# Fitting a nanobody to an EthD domain

How does a binder grip a surface where oily and polar side chains lie close together? Burying nonpolar groups can pay, but a polar group stripped of water needs a new partner. That is the problem posed by this EthD domain-containing protein from Actinomycetes, at a site built from helices, strands and loops.

The target: MYRMTVIYDHPDDPEAFLRHYREVHAVLTSKMPKLRSYQWGVCEMPDGSTPPHFVVATLDWASKDDALAAMQSPEGQAGAADLGGFTEPDKVRLVFSELTDAV

The starting binder, a nanobody: EVKLVESGGGLVQPGGSLRLSCAASGSLSRLAAVGWYRQTPGKQRDLVADITRDGTTNYGDSVKGRFTISRDNTKNTVYLQMNSLKPEDTAVYYCYGIDSLYLFYWGQGTQVTVSS

The two are predicted to dock like this:
């Protein structure tokens, strides 16, 4: 299992961010080929303090090759191209991991 | 790595036109989108226009109908035709690109000034 994690910093307008993300971005991104799971959430700290990031999304594929092919597909390109619609370039980070089961 | 270099900025009267160019040192086909943001002093950058790898165009509301983005794959260059320019279009215009790994590429900017 191969995971792309997308980390979004706090936007100037959180409601506009969530509206666009839910109505446009997530729809575009969900069309990527061979996607096994796609989940996202508004970040929180258990003690109620302000988290360091606003939203985290995780996308899983069966393999790295599937993930890379999906990101280069027309659907993956459309997702990347949509980022300017709800966030800024300096407010987005990606990390990738090969998932290892703890047990 | 992709380097982006803008050209074509300058001083123009209201109602005038300018054409901006953005030349890429790498292949434009590596970018999911390429286009322009603009920035006035003390404000964040605003999307002006971009064009996706498959040719889909997107425009900011304030420029829709006046600006046209296009690309020339043989010259590895993106163009912004700016017509009916207004004083509020005065800004530094930055060419930008984003690849499918969400890496952003920025030019150094070109000044556009619209005044009498």
């Amino acid at each position: 299992m191969y995971r792309m994690t997308v980390i979004y910093d706090h936007p100037d307008d959180p409601e506009a961010f969530l509206r666009h993300y839910r109505e446009v971005h997530a729809v575009l991104t969900s069309k990527m080929p061979k996607l096994r799971s796609y989940q996202w959430g508004v970040c929180e700290m258990p003690d109620g303090s302000t988290p360091p990031h606003f939203v985290v999304a995780t996308l899983d594929w069966a393999s790295k090759d599937d993930a890379l092919a999906a990101m280069q597909s027309p659907e993956g390109q459309a997702g990347a191209a949509d980022l300017g619609g709800f966030t800024e370039p300096d407010k987005v980070r990606l990390v990738f991991s090969e998932l290892t089961d703890a047990v | 790595e992709v380097k982006l270099v803008e050209s074509g900025g300058g001083l123009v009267q209201p109602g005038g036109s300018l054409r901006l160019s953005c030349a890429a040192s790498g292949s434009l086909s590596r970018l999911a989108a390429v286009g322009w943001y603009r920035q006035t002093p003390g404000k964040q950058r605003d999307l002006v226009a971009d064009i996706t790898r498959d040719g889909t165009t997107n425009y900011g509301d304030s420029v829709k109908g006046r600006f046209t983005i296009s690309r020339d794959n043989t010259k590895n260059t993106v163009y912004l035709q700016m017509n009916s320019l207004k004083p509020e279009d005065t800004a530094v215009y930055y060419c930008y690109g984003i690849d499918s790994l969400y890496l952003f590429y920025w030019g150094q900017g070109t000044q556009v000034t619209v005044s009498s």

Numbering runs sequentially along each chain, with no antibody scheme. Structures and outcomes alike come from computation, and nothing here is measured in an assay.

Each mutant is built on the best design so far, the baseline, and compared with it. All mutations are in the binder's three recognition loops, CDR1 to CDR3. The starting design has no reliably modelled position on the target.

## A33L and F104L

Is binding stronger or weaker with A33L in CDR1 and F104L in CDR3? Weaker, the prediction says. One side chain grows and the other loses its aromatic ring, but neither mutant nor baseline docks convincingly, so contacts cannot tell us which matters.

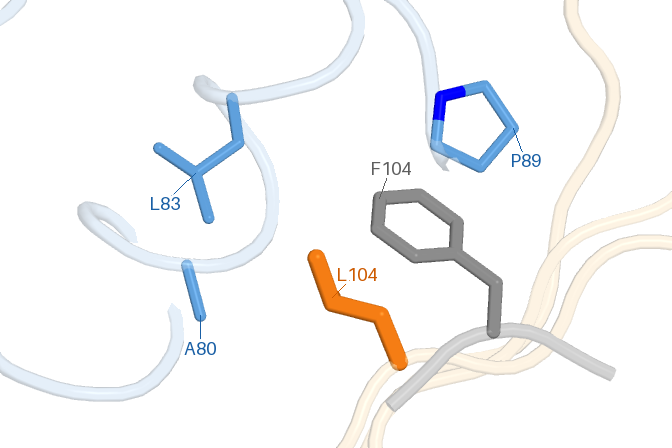
F104L near target A80, L83 and P89, with the old side chain gray, the new one orange and target residues blue. Here and below, any dashes link polar atoms that lie close in one sampled model; the discussion ignores those that don't recur across predictions.

## A32T and R53Q

How does a mutant with A32T in CDR1 and R53Q in CDR2 bind compared with the baseline? It is predicted to bind more weakly. Threonine adds a polar branch and glutamine removes a positive charge. With no dependable placement, the cause stays open.

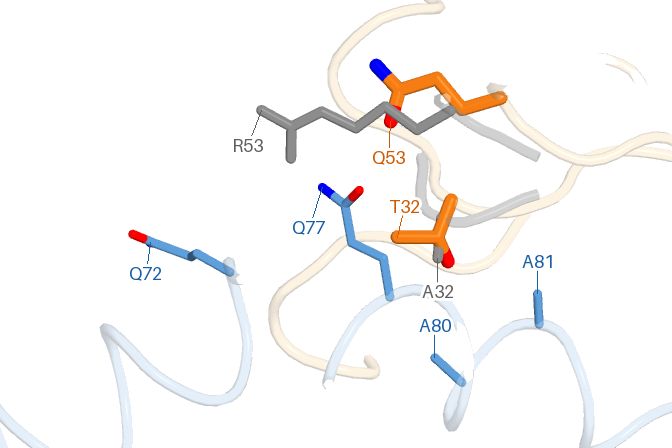
A32T and R53Q with target Q72, Q77, A80 and A81.

## L31H and A33I

Would L31H and A33I, both in CDR1, make any difference? Yes, the expected binding is weaker. A polar ring replaces leucine and a branched chain replaces a methyl group, but there are no trustworthy contacts to interpret.

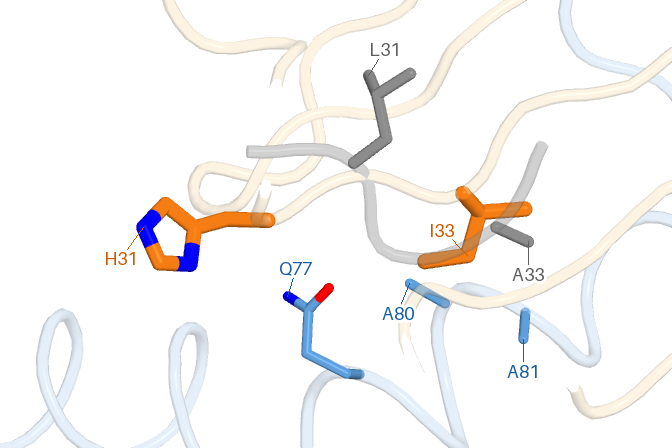
L31H and A33I beside target Q77, A80 and A81.

## Y102Q and F104L

What do Y102Q and F104L do to binding? They impair it in the model. CDR3 gives up two aromatic rings, plausibly useful packing surface, although the uncertain docking leaves that a guess.

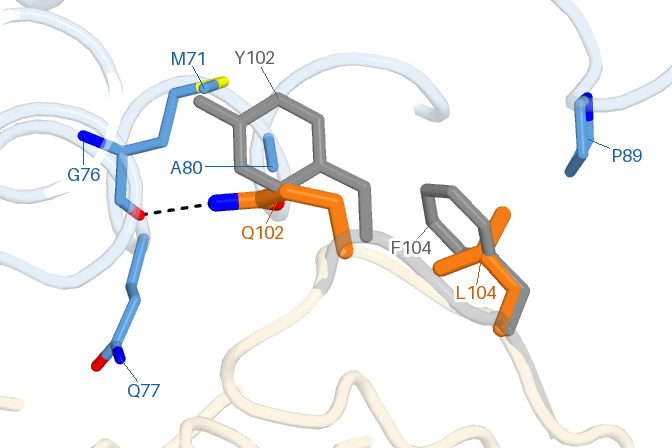
Y102Q and F104L near target M71, Q77, A80 and P89, with the old binder laid onto the new pose.

## Y102L and F104I

Do Y102L and F104I improve or worsen binding? Neither; the prediction is about level, and the baseline stays. The same two rings go, but both replacements are now hydrophobic. That may soften the loss, though a tie between two poorly placed designs says little.

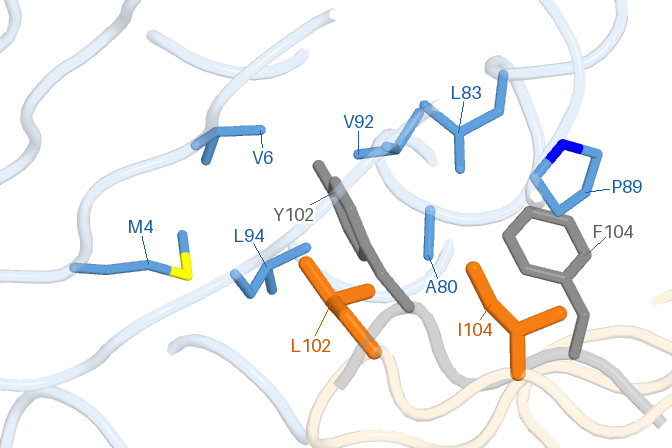
Y102L and F104I with target V6, L83, P89, V92 and L94.

## S100Y and Y102H

Stronger or weaker: which word fits S100Y with Y102H? Weaker, as computed. CDR3 gains a bulky ring at 100 and takes a smaller, more polar one at 102. The binder's position remains unresolved, and so does the reason.

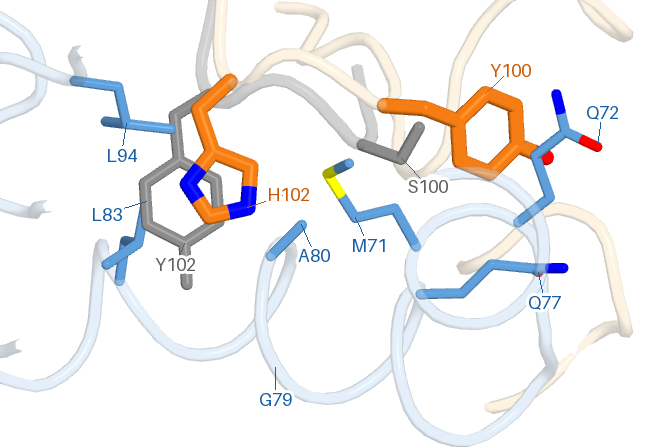
S100Y and Y102H among target M71, Q72, Q77, A80 and L83.

## D99R and S100P

How does the D99R, S100P mutant compare with the baseline? Its modelled binding is weaker. Arginine reverses a charge in CDR3 and proline restricts the backbone next door. Either could disturb the loop, but no credible complex shows it.

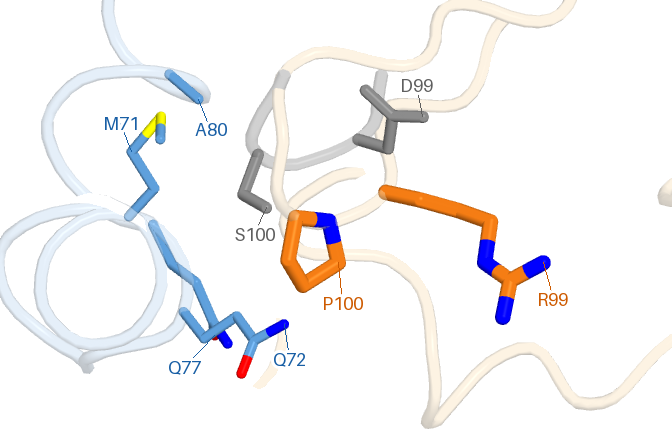
D99R and S100P near target M71, Q72, Q77 and A80.

## A33L and S100K

Would A33L in CDR1 and S100K in CDR3 change how the binder holds on? Yes, it is predicted to hold more weakly. Both small residues become larger, and one gains a charge. Crowding is conceivable, but the docking is too uncertain to say.

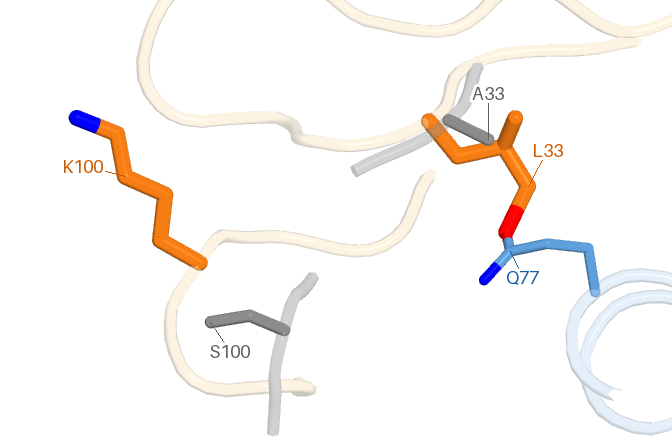
A33L and S100K with target Q77, the old binder laid onto the new pose.

## L101G and Y102W

What is the effect of L101G with Y102W? Predicted binding suffers. Glycine removes a hydrophobic side chain and loosens CDR3, while tryptophan enlarges the neighbouring ring. Again, no settled contacts explain the result.

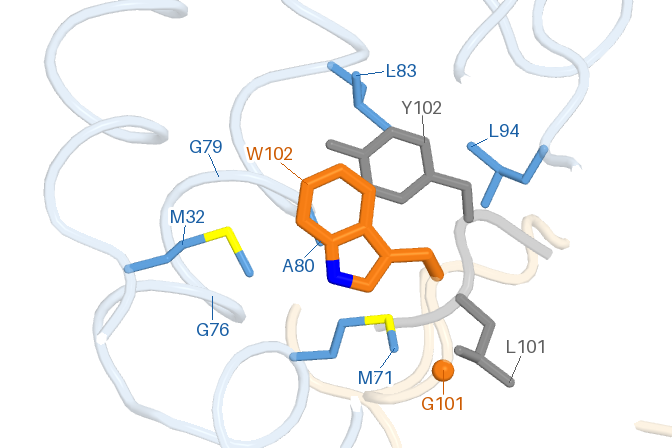
L101G and Y102W with target M32, M71, A80, L83 and L94.

## I98V and S100A

Do I98V and S100A, both in CDR3, help or hurt? They improve predicted binding greatly, and this mutant becomes the baseline. Where there was no reliable placement, the binder now settles on the target. V98 grazes target A80, and A100 lies lightly against target M71, Q72, Q77 and A80.

Such faint contacts hardly account for so large a gain. Perhaps trimming a carbon and a hydroxyl lets the loop seat itself, for binder L101 now rests on target M71, and binder Y102 on target V6, A80, L83 and L94. The two mutations share the credit.

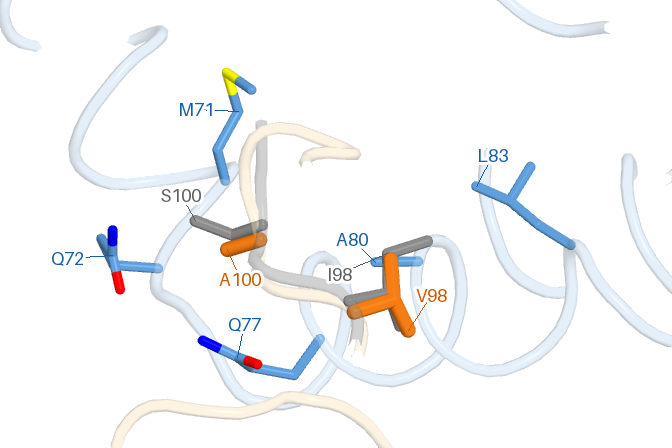
I98V and S100A beside target M71, Q72, Q77, A80 and L83.

## A33Y and D99I

Is binding stronger or weaker after A33Y in CDR1 and D99I in CDR3? Far weaker, by prediction. In the baseline, binder A33 sits against target A81 and binder D99 just brushes target A80; the mutant no longer docks reliably. A tyrosine may not fit where a methyl group meets the helix, though losing the aspartate could also unsettle CDR3.

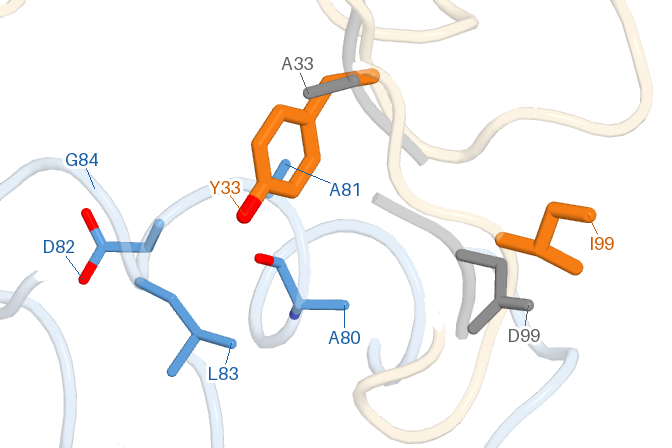
A33Y and D99I near target A80, A81, D82, L83 and G84, with the mutant laid onto the earlier design's pose.

## L31T and Y102W

How does the binder fare with L31T in CDR1 and Y102W in CDR3? It is expected to bind more weakly than the baseline. L31 lightly touched target Q77, whereas T31 has no steady partner. W102 keeps the tyrosine's contacts with target A80, L83 and L94 and loses V6. It adds target H25, M32 and G79, plus a hydrogen bond to the backbone of G76.

Elsewhere, binder Y37 meets target G84, binder V98 presses closer to target A80, and binder R45 forms a salt bridge with target E88. But binder A32 and T52 both let go of target A81. The larger ring may shift the binder off that spot, although L31T could contribute. New contacts do not guarantee a better fit.

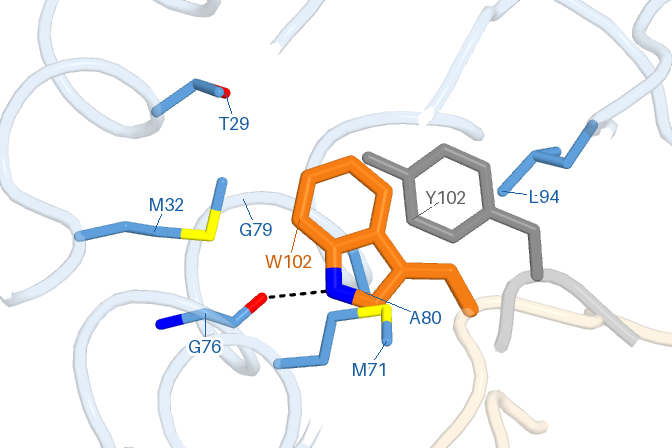
Y102W among target T29, M32, M71, G76, G79, A80 and L94.

## T52S and L101F

Would T52S in CDR2 and L101F in CDR3 alter binding? Yes, they strengthen it in the model, and both are carried forward. L101 packed only against target M71, while F101 reaches L68, M71, Q72 and F96. Binder Y102 also gains target M71 and V92. Meanwhile S52, a methyl group smaller than threonine, keeps only a glancing contact with target A81.

A broad ring suits this largely hydrophobic patch spanning helix and strand, making F101 the likelier contributor, though it is not tested alone.

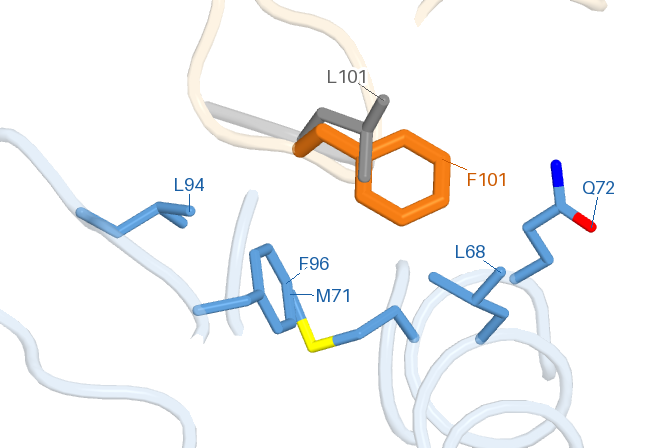
L101F with target L68, M71, Q72, L94 and F96.

## F101N and Y102F

What do F101N and Y102F do to binding? They impair it severely in the prediction. The baseline's two CDR3 rings cover target V6, L68, M71, Q72, A80, L83, V92, L94 and F96, while the mutant has no dependable placement. A small polar asparagine is probably a poor match for that oily surface. Yet the tyrosine hydroxyl goes too, so we cannot call its removal harmless.

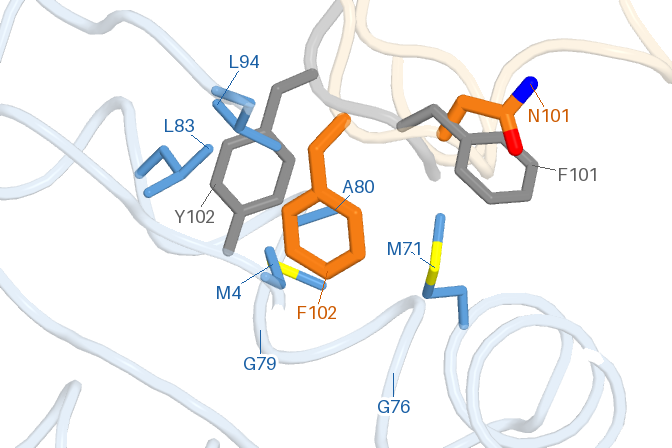
F101N and Y102F near target M4, M71, A80, L83 and L94.

## L31F and R53I

Do L31F in CDR1 and R53I in CDR2 improve or worsen binding? They improve the computed binding, and both join the baseline. F31 only skims target Q77, as leucine did, and I53 touches that glutamine less than arginine did. These contacts do not explain the gain. Loop shape or the lost charge might matter, but neither mutation is isolated.

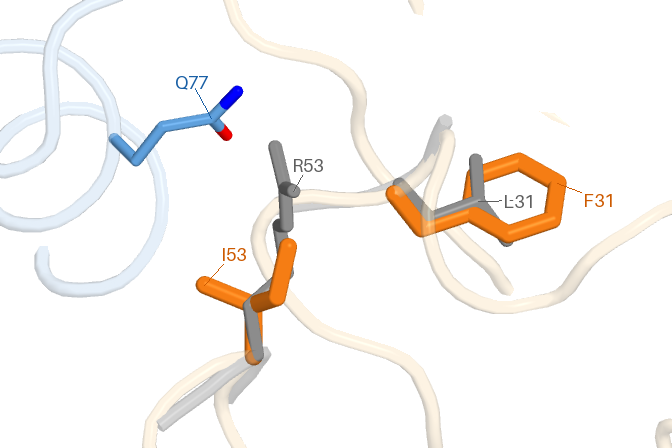
L31F and R53I beside target Q77.

## F101R and Y102N

Is the F101R, Y102N mutant a stronger or weaker binder? It is predicted to be much weaker. It also docks differently. R101 leaves the patch formed by target L68, M71, Q72 and F96 for P89 and V92, and makes a backbone-to-backbone hydrogen bond with L94. Of the tyrosine's partners, N102 retains only target L94, packing against it and hydrogen bonding to its backbone. These polar links apparently cannot replace the burial of two aromatic rings.

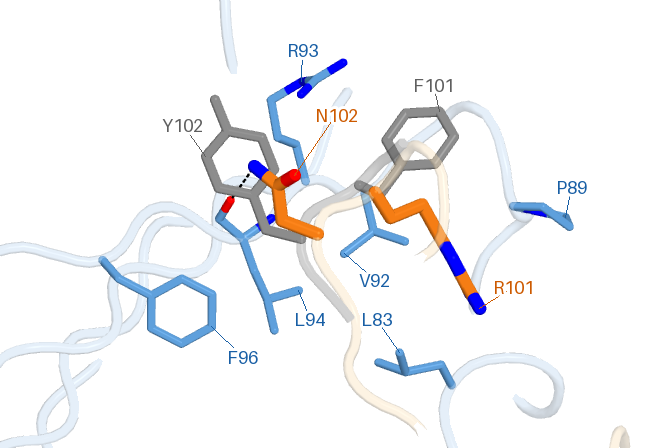
F101R and Y102N with target L83, P89, V92, L94 and F96, the old binder laid onto the new pose.

## What this target wants from a binder

The best design overall carries L31F, T52S, R53I, I98V, S100A and L101F. Its predicted binding is far better than the starting design's, though the modelled interface earns only moderate confidence.

Its sequence: EVKLVESGGGLVQPGGSLRLSCAASGSLSRFAAVGWYRQTPGKQRDLVADISIDGTTNYGDSVKGRFTISRDNTKNTVYLQMNSLKPEDTAVYYCYGVDAFYLFYWGQGTQVTVSS

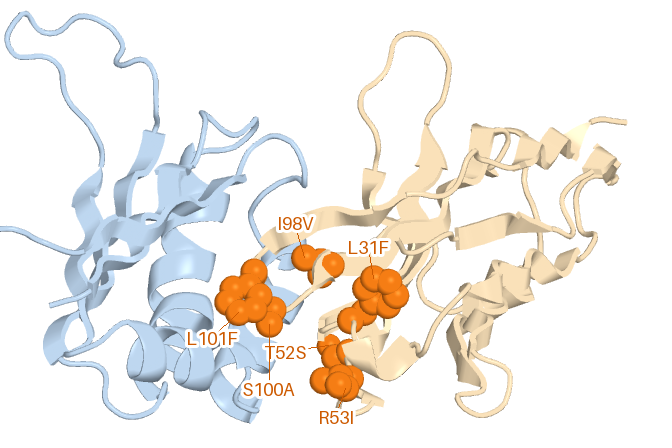
The final complex, with the target pale blue, the binder pale orange and side chains that differ from the start as orange spheres.

The predictions favor a hydrophobic, aromatic core in CDR3. Binder F101 covers target L68, M71, Q72 and F96; binder Y102 covers target V6, M71, A80, L83, V92 and L94; and binder F104 lies on target L83, P89 and V92. The framework supports one edge, with binder Y37 and W106 on target P89 and a salt bridge from binder R45 to target D90.

Against the helical face, they favor small side chains. Binder A32 meets target Q77, A80 and A81, binder A33 meets target A81, and binder A100 meets target Q72. V98, S52, F31 and I53 belong to favorable pairs of mutations, but their separate roles are unknown.

The predictions discourage bulk at binder positions 33 and 100, glycine or polar residues at 101, and tryptophan or smaller polar residues at 102. Since every mutant changes two positions, these are patterns across pairs. The modelled preference is for rings that fit the oily patch, with neighbours small enough to let them reach it.